Editing a minibinder against an Activator of Hsp90 ATPase homologue

The surface covered by this binder centred on one helix of the target, where valine, leucine and glycine lay among acidic and polar residues, with an arginine-rich strand and stretches of loop nearby. The target was the Activator of Hsp90 ATPase homologue 1/2-like C-terminal domain-containing protein from Actinomycetes, and the binder was 81 residues long. All structures and effects on binding described here were inferred by computation, not measured.

Target sequence: MPSTRVRRTLRAPRERVFRALTDPEAIATWRVPSGMAGAVHEYDARVGGRFRVSLTYDSPDRTGKSGAHTDTYHGYFAQIVPNERVVEVLEFETDDPTMRGEMTMSITLRNTDGGTALTAEHSGLPPGVDPVDNELGWNEALDRLALLVENP

Starting binder sequence: GILEDFLRGVARVAAEARTLEELKRELARELEKFKEALRQLQQRMREEGLEDDPEARRSLREARHAYFDFKGFMRRLQAIQ

Folding the sequences together gives this model.
């Protein structure tokens, strides 16, 4: 099963970064890809708490066939260590067999000189998820996270 | 830069393709080349210590946004018969 790992140094204290990882309003701001609308239906950031998030993008075509395309994922928080780590187990709500299965996302925060070193690791990526796309998408999300936490 | 190279390739395919299937195939090829160029740029930035350089970050972000925008366009194009 493929895995990915991305890192970012953020010029903000761990407490501010951790709050952005666990606050549904912040999630809706930084974790939604460009060109999409996010709906955070549930985001109970405690061990065993559940989450469910929908990402919607419009896909009009020139033939007049159009409609919102919505990708929804849900899961639970497997581990939360305040200011240090968030581990999520999640899956896509899909009938595509290449996108089925639970995957794990682990974010670890460490203090650094002047900020926070963030490491995001994904494991158990379904076969239909291109690891390069996953990495590119997470780098975009982390750019938005940086804007959110570094510009109070 | 890699974004300009990609846009030039898209323009060439749009001018030369004779069928919808050829257009779909050739644009997908250009998009895959762009994806690989982005991956390589990110790797070079890590190796050269440029991850925090504001200009390099801005260039990479612009290219990533274009990549995902075009990927969305390709999904819509692939749906057309």
């Amino acid at each position: 099963m493929p895995s990915t790992r991305v890192r970012r140094t953020l010029r903000a204290p761990r407490e501010r970064v951790f709050r952005a990882l666990t606050d549904p309003e912040a999630i809706a701001t930084w974790r939604v890809p460009s060109g999409m609308a996010g709906a955070v239906h549930e985001y109970d950031a405690r061990v065993g708490g559940r989450f469910r998030v929908s990402l919607t993008y419009d896909s009009p075509d020139r033939t007049g066939k159009s409609g919102a395309h919505t990708d929804t994922y849900h899961g639970y928080f497997a581990q939360i260590v305040p200011n240090e780590r968030v581990v999520e187990v999640l899956e896509f709500e899909t009938d595509d067999p290449t996108m089925r299965g639970e995957m794990t996302m682990s974010i670890t925060l460490r203090n650094t000189d002047g900020g926070t070193a963030l490491t995001a690791e994904h494991s158990g990526l379904p076969p239909g998820v291109d690891p390069v796309d996953n990495e590119l998408g997470w780098n975009e999300a982390l750019d938005r996270l940086a804007l959110l936490v570094e510009n109070p | 830069g890699i974004l300009e190279d990609f846009l030039r390739g898209v323009a060439r395919v749009a001018a030369e393709a004779r069928t919808l299937e050829e257009l779909k195939r050739e644009l997908a090829r250009e998009l895959e080349k762009f994806k690989e160029a982005l991956r390589q740029l990110q790797q070079r930035m890590r190796e050269e210590g440029l991850e925090d350089d504001p200009e390099a970050r801005r260039s990479l972000r612009e290219a990533r946004h274009a990549y995902f925008d075009f990927k969305g366009f390709m999904r819509r194009l692939q749906a057309i018969q």

Each step edited the binder and was compared with the current lead, the best design up to that point.

The first step, Leu38Ile, ranked worse than the starting design. Leu38, in the binder's second helix, had rested against target Leu136, whereas the variant could not be placed reliably on the target. Isoleucine branches closer to the backbone, which may have suited the helix or the contact less well.

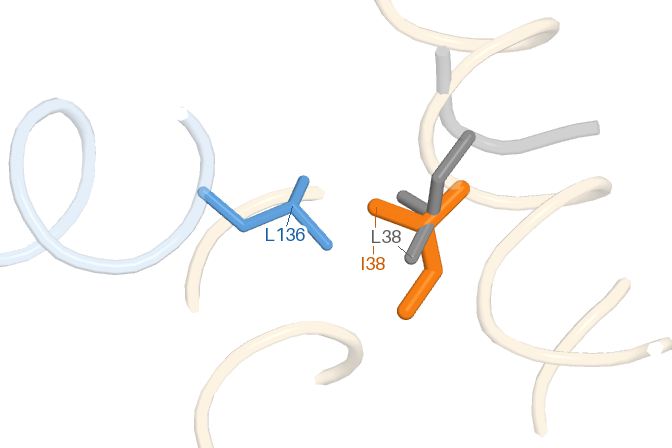
Leu38Ile beside target Leu136, with the old side chain in gray, the new one in orange and target residues in blue. Dashes in these pictures mark polar contacts in a single prediction; the description keeps to bonds found in a majority of the models.

His65Lys, in the third helix, left the ranking about the same. Histidine had touched target Glu140, while lysine lay against target Ser34 and formed no salt bridge with the glutamate. The starting design remained the current lead.

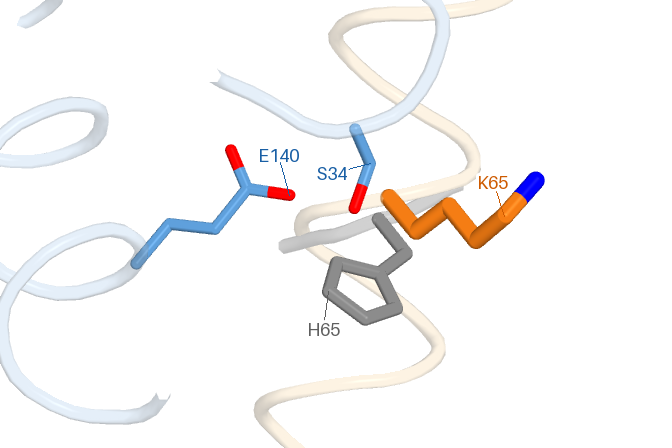
His65Lys with target Ser34 and Glu140.

Phe68Thr came out ahead in the prediction and became the current lead. The ring, on the third helix, had covered target Leu136 and Gly137; threonine made no lasting contact. The binder shifted, bringing its Gln42 against target Leu136 and its Glu51 against target Arg7, with a hydrogen bond to that residue's backbone. Binder Arg64 moved away from the like charge of target Arg8 and from Asn139, and binder Arg75 left target Tyr57. The gain probably came from this repositioning.

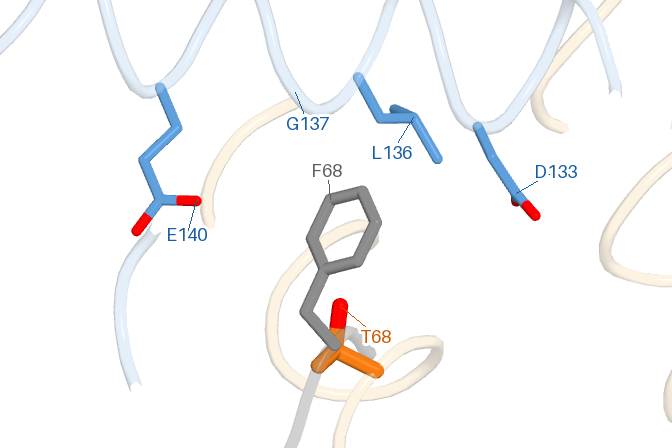
Phe68Thr with target Asp133, Leu136, Gly137 and Glu140.

With Gln42Met, the modelled interaction got much stronger, and the edit was kept. Glutamine, on the second helix, had lain against target Glu135 and Leu136, hydrogen bonding to Glu135, Asn139 and the Leu136 backbone. Methionine retained only the packing. Elsewhere, binder Arg57 gained a hydrogen bond to target Asn139, and binder Glu51 released target Arg7. A flexible nonpolar chain may have covered the target leucine at less cost than an amide, which must give up water when buried.

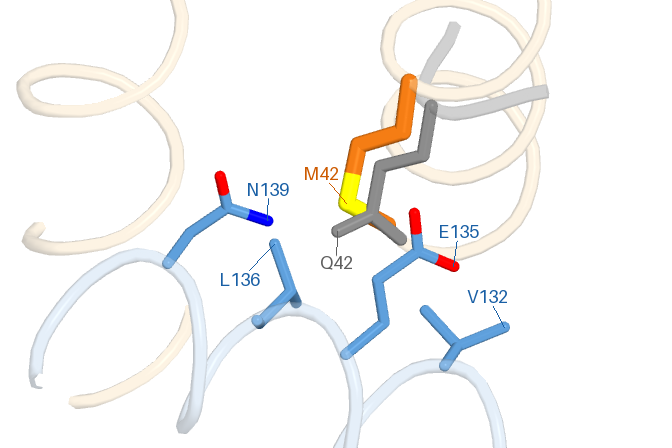
Gln42Met with target Val132, Glu135, Leu136 and Asn139.

Leu38Ile, tried again on this new background, was a predicted loss. Both isomers touched target Leu136, and binder Glu51 regained contact with target Arg7, so the contacts offered no clear explanation. Leucine stayed, perhaps favored by its greater tendency to form helices.

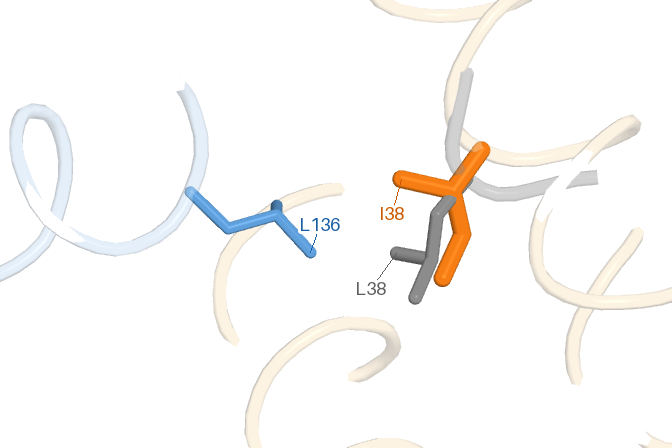
Leu38Ile next to target Leu136.

Gly1Ser/Thr68Phe ranked better, and both edits entered the current lead. Binder position 1 had no stable contact with either residue. The restored Phe68 again covered target Leu136 and Gly137, and binder Tyr67 settled against target Asp133. Glycine leaves room for a ring to lie close to a helix, making phenylalanine the likelier contributor, although the edits were not separated. Since removing it had helped earlier, its value may have depended on Met42.

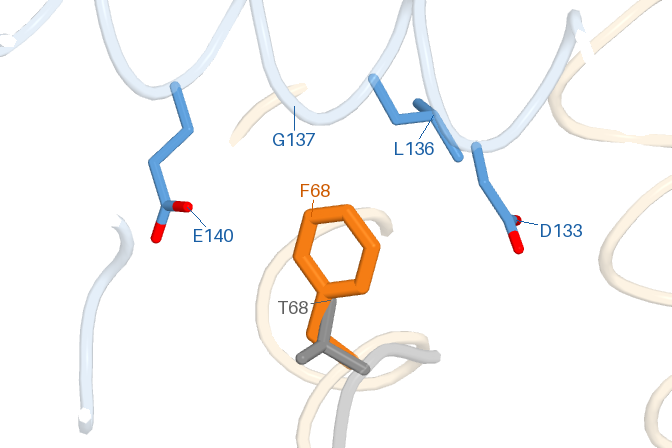
Thr68Phe with target Asp133, Leu136, Gly137 and Glu140.

Met42Tyr/Asp52His was predicted to be very damaging and was discarded. Met42 had leaned on target Glu135 and Leu136, while Asp52, in a binder loop, had hydrogen bonded to the side chain and backbone of target Thr9. No dependable arrangement emerged for the variant. A bulky ring at 42, disrupted bonds at 52, or both could have been responsible.

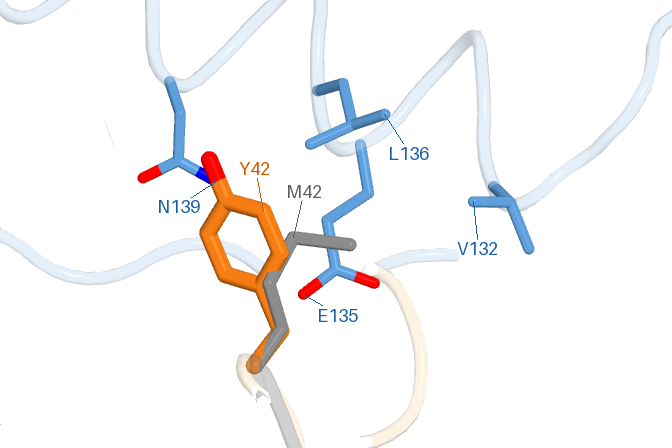
Met42Tyr laid onto the earlier design's pose, with target Val132, Glu135, Leu136 and Asn139.

Arg76Ser was predicted to be tolerated but brought no advantage, and it was not adopted. Either residue at this third-helix position only grazed target Pro60, suggesting that the long charged chain added little.

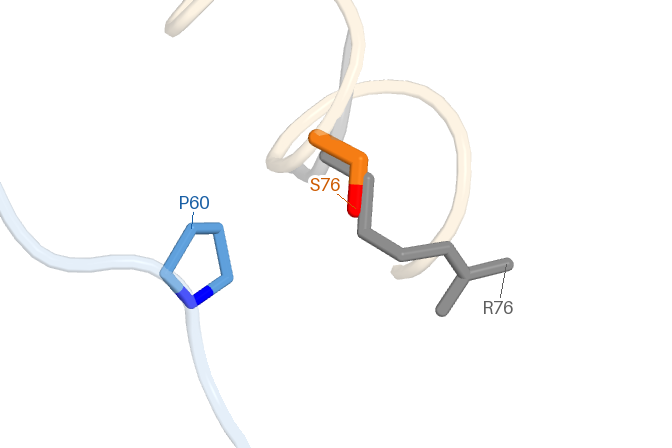
Arg76Ser near target Pro60.

Arg64Leu came out behind in the prediction, so arginine was retained. From the third helix, it had lain along target Leu136 and Glu140 and formed a salt bridge with Asp143. Leucine kept that packing and added target Asn139, but lost the bridge. Binder Lys35 also loosened against target Asp130 and gained a bridge to Asp133, against which binder Tyr67 no longer packed. Nonpolar contact apparently could not replace the charged tip.

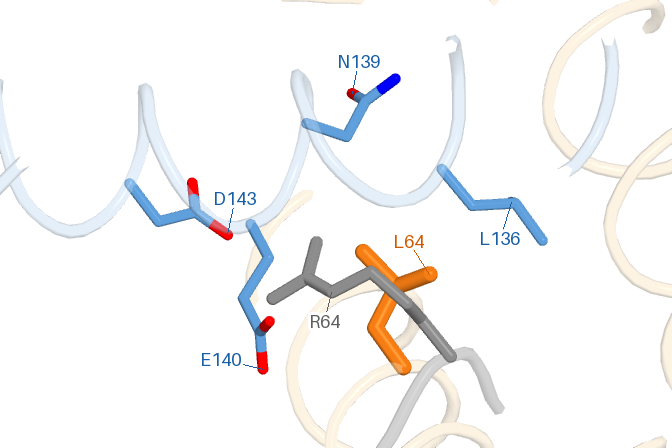
Arg64Leu with target Leu136, Asn139, Glu140 and Asp143.

The next step, Arg39Leu, produced a large predicted loss and was set aside. Arg39, in the second helix, had pressed against target Val132, and the variant's position on the target was uncertain. Leucine would ordinarily suit a valine neighbor, so this contact did not explain the result.

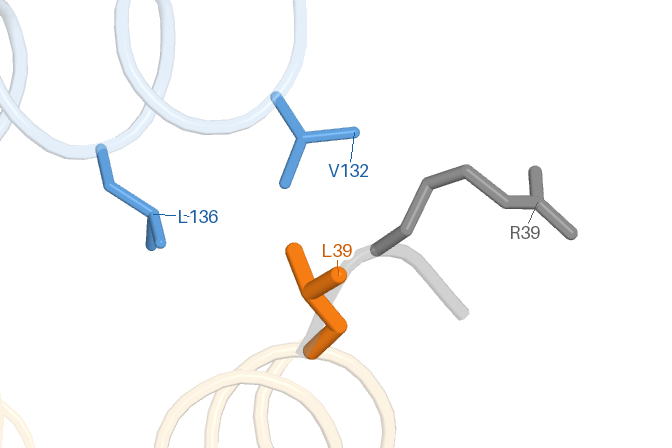
Arg39Leu with target Val132 and Leu136.

Lys35Arg/Ile80Arg ranked about level with the current lead, which stood. At position 35 in the second helix, arginine preserved lysine's salt bridge to target Asp130 and its contact with Val132, as befits another long, positive chain. Binder loop position 80 had no consistent partner before or after. Binder Phe68 replaced Tyr67 in packing against target Asp133.

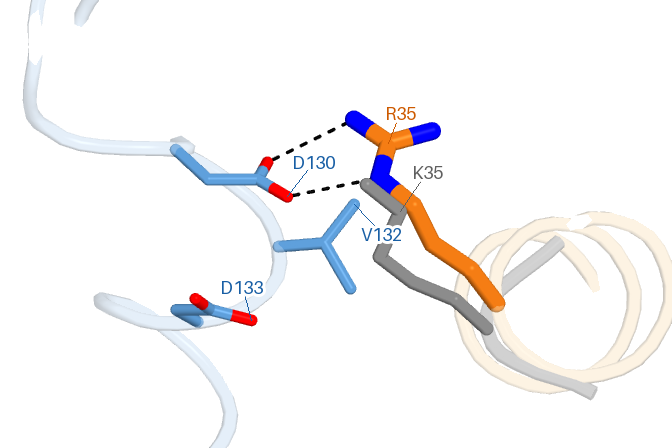
Lys35Arg with target Asp130, Val132 and Asp133.

Ala79Arg made little difference to the prediction and was not carried forward. Alanine, late in the third helix, had skimmed the target loop from Pro60 to Gly64. Arginine reached target Asp61 but formed no salt bridge, despite their opposite charges.

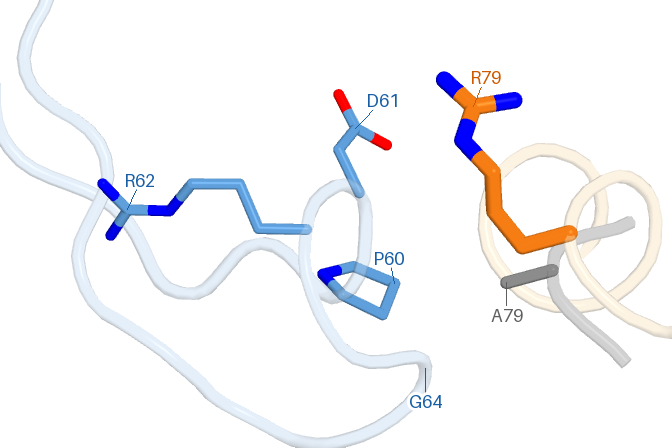
Ala79Arg with target Pro60, Asp61, Arg62 and Gly64.

With Phe68His, the modelled interaction got weaker, and phenylalanine stayed. Histidine gave up target Leu136 and Gly137 and merely brushed Arg62. Binder Tyr67 lost its packing against target Asp133, while binder Asp52 came to touch target Arg8. The smaller, more polar ring seemed a poorer cover for this patch, without the compensating shift seen earlier with threonine.

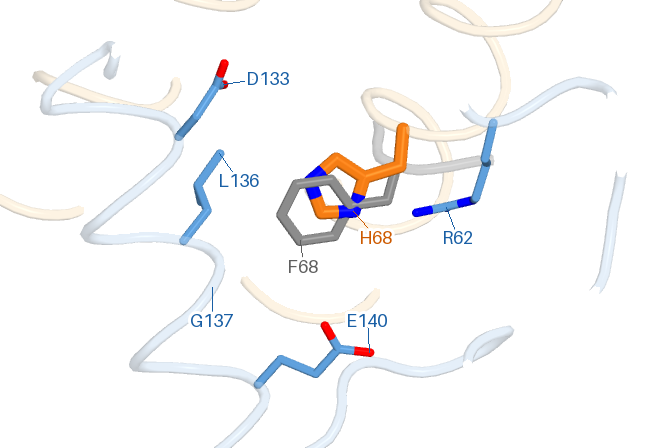
Phe68His with target Arg62, Asp133, Leu136, Gly137 and Glu140.

Lys35Leu/Arg46Leu ranked far worse and was dropped. On the second helix, Lys35 had paired with target Asp130 and touched Val132, while Arg46 had paired with target Glu135. The variant yielded no trustworthy placement. Removing positive charges opposite an acidic surface was a plausible cause, though each edit's share remained unknown.

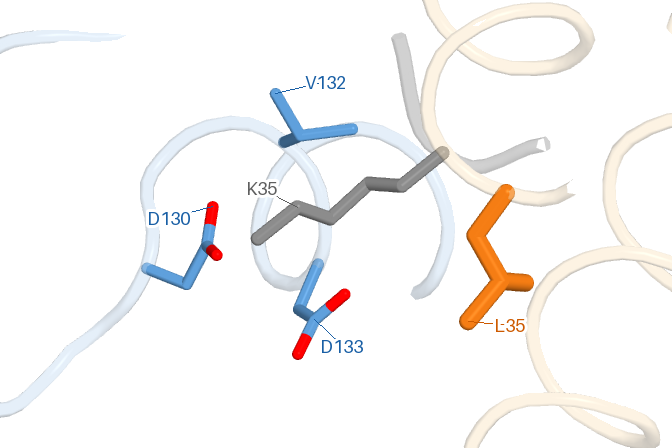
Lys35Leu laid onto the earlier design's pose, with target Asp130, Val132 and Asp133.

Ala79Tyr was roughly neutral in the prediction, leaving the current lead in place. Where alanine had scarcely reached, tyrosine lay along the target loop from Pro60 to Gly64 and hydrogen bonded to the Asp61 backbone. The cost of ordering a loop may have offset these added contacts.

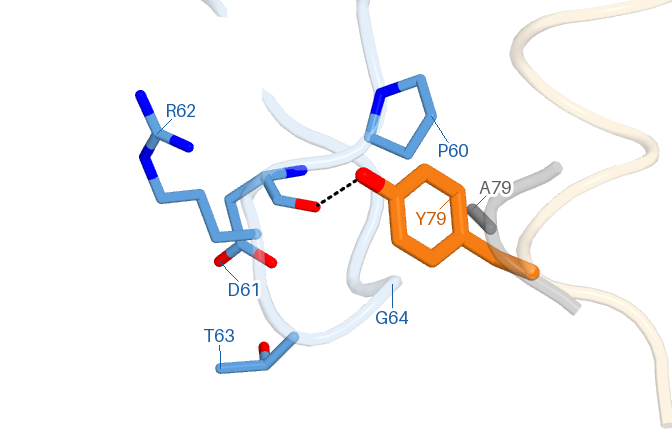
Ala79Tyr with target Pro60, Asp61, Arg62, Thr63 and Gly64.

Glu51Trp came out far behind in the prediction, and glutamate was kept. This binder loop residue had nestled against target Arg7 and formed a salt bridge with it. Tryptophan still touched Arg7 and also reached target Asn139, suggesting that charge pairing mattered more than added surface, or that the large ring fitted poorly.

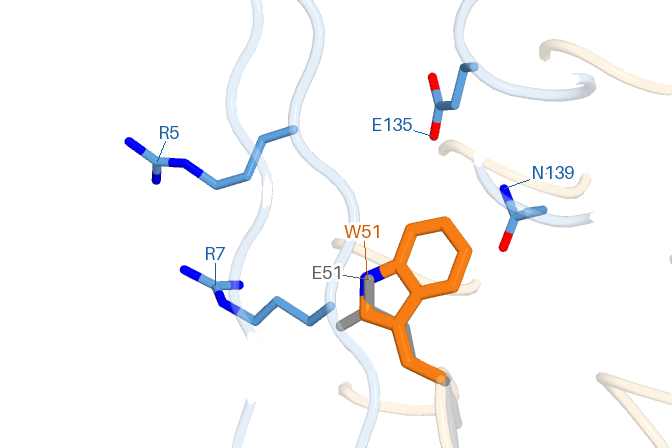
Glu51Trp with target Arg5, Arg7, Glu135 and Asn139.

Arg46Val was predicted to be damaging and was not adopted. The salt bridge to target Glu135 disappeared, and the short valine found no regular partner. This single edit supported a role for Arg46 itself, although valine's poor fit in helices may also have counted.

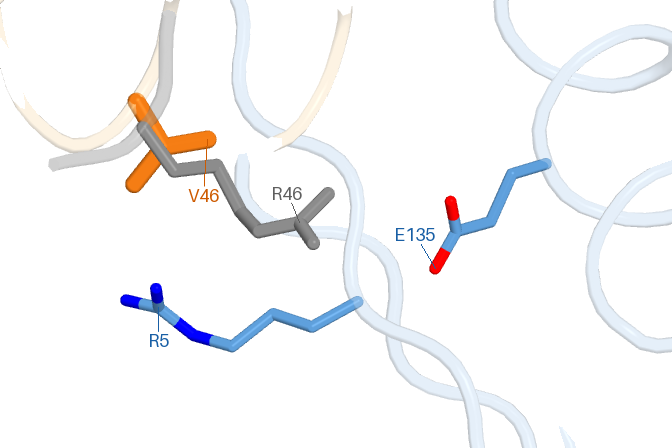
Arg46Val with target Arg5 and Glu135.

The best design overall was the one reached at the sixth step. It differed from the start by Gly1Ser/Gln42Met, position 68 having returned to phenylalanine. It ranked far better than the starting binder, and its interface was predicted with confidence.

Final binder sequence: SILEDFLRGVARVAAEARTLEELKRELARELEKFKEALRQLMQRMREEGLEDDPEARRSLREARHAYFDFKGFMRRLQAIQ

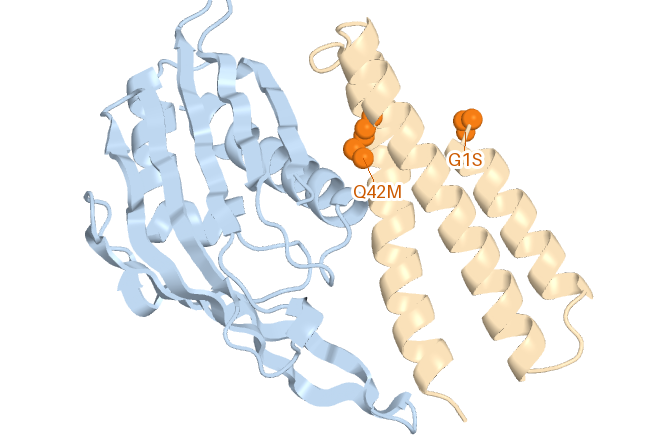
The whole final complex, with the target in pale blue, the binder in pale orange and the side chains that differ from the start as orange spheres.

The predictions favored a binder that surrounded target Leu136 with nonpolar side chains: leucine at 38, methionine at 42 and, with that methionine present, phenylalanine at 68. Around this core they favored complementary charges, with lysine or arginine at 35 for target Asp130, arginine at 46 for target Glu135, arginine at 64 for target Asp143 and glutamate at 51 for target Arg7. Arginine was also preferred at 39, beside target Val132. Binder Tyr67 and Lys71 engaged target Asp133, binder Arg57 paired with target Asp143, and binder Asp52 held target Thr9, though none was tested alone.

Edits at binder positions 65, 76, 79 and 80 offered little. The predictions argued against isoleucine at 38, histidine at 68 and the combination of Tyr42 with His52, and consistently against replacing the charged residues around the core with hydrophobic ones.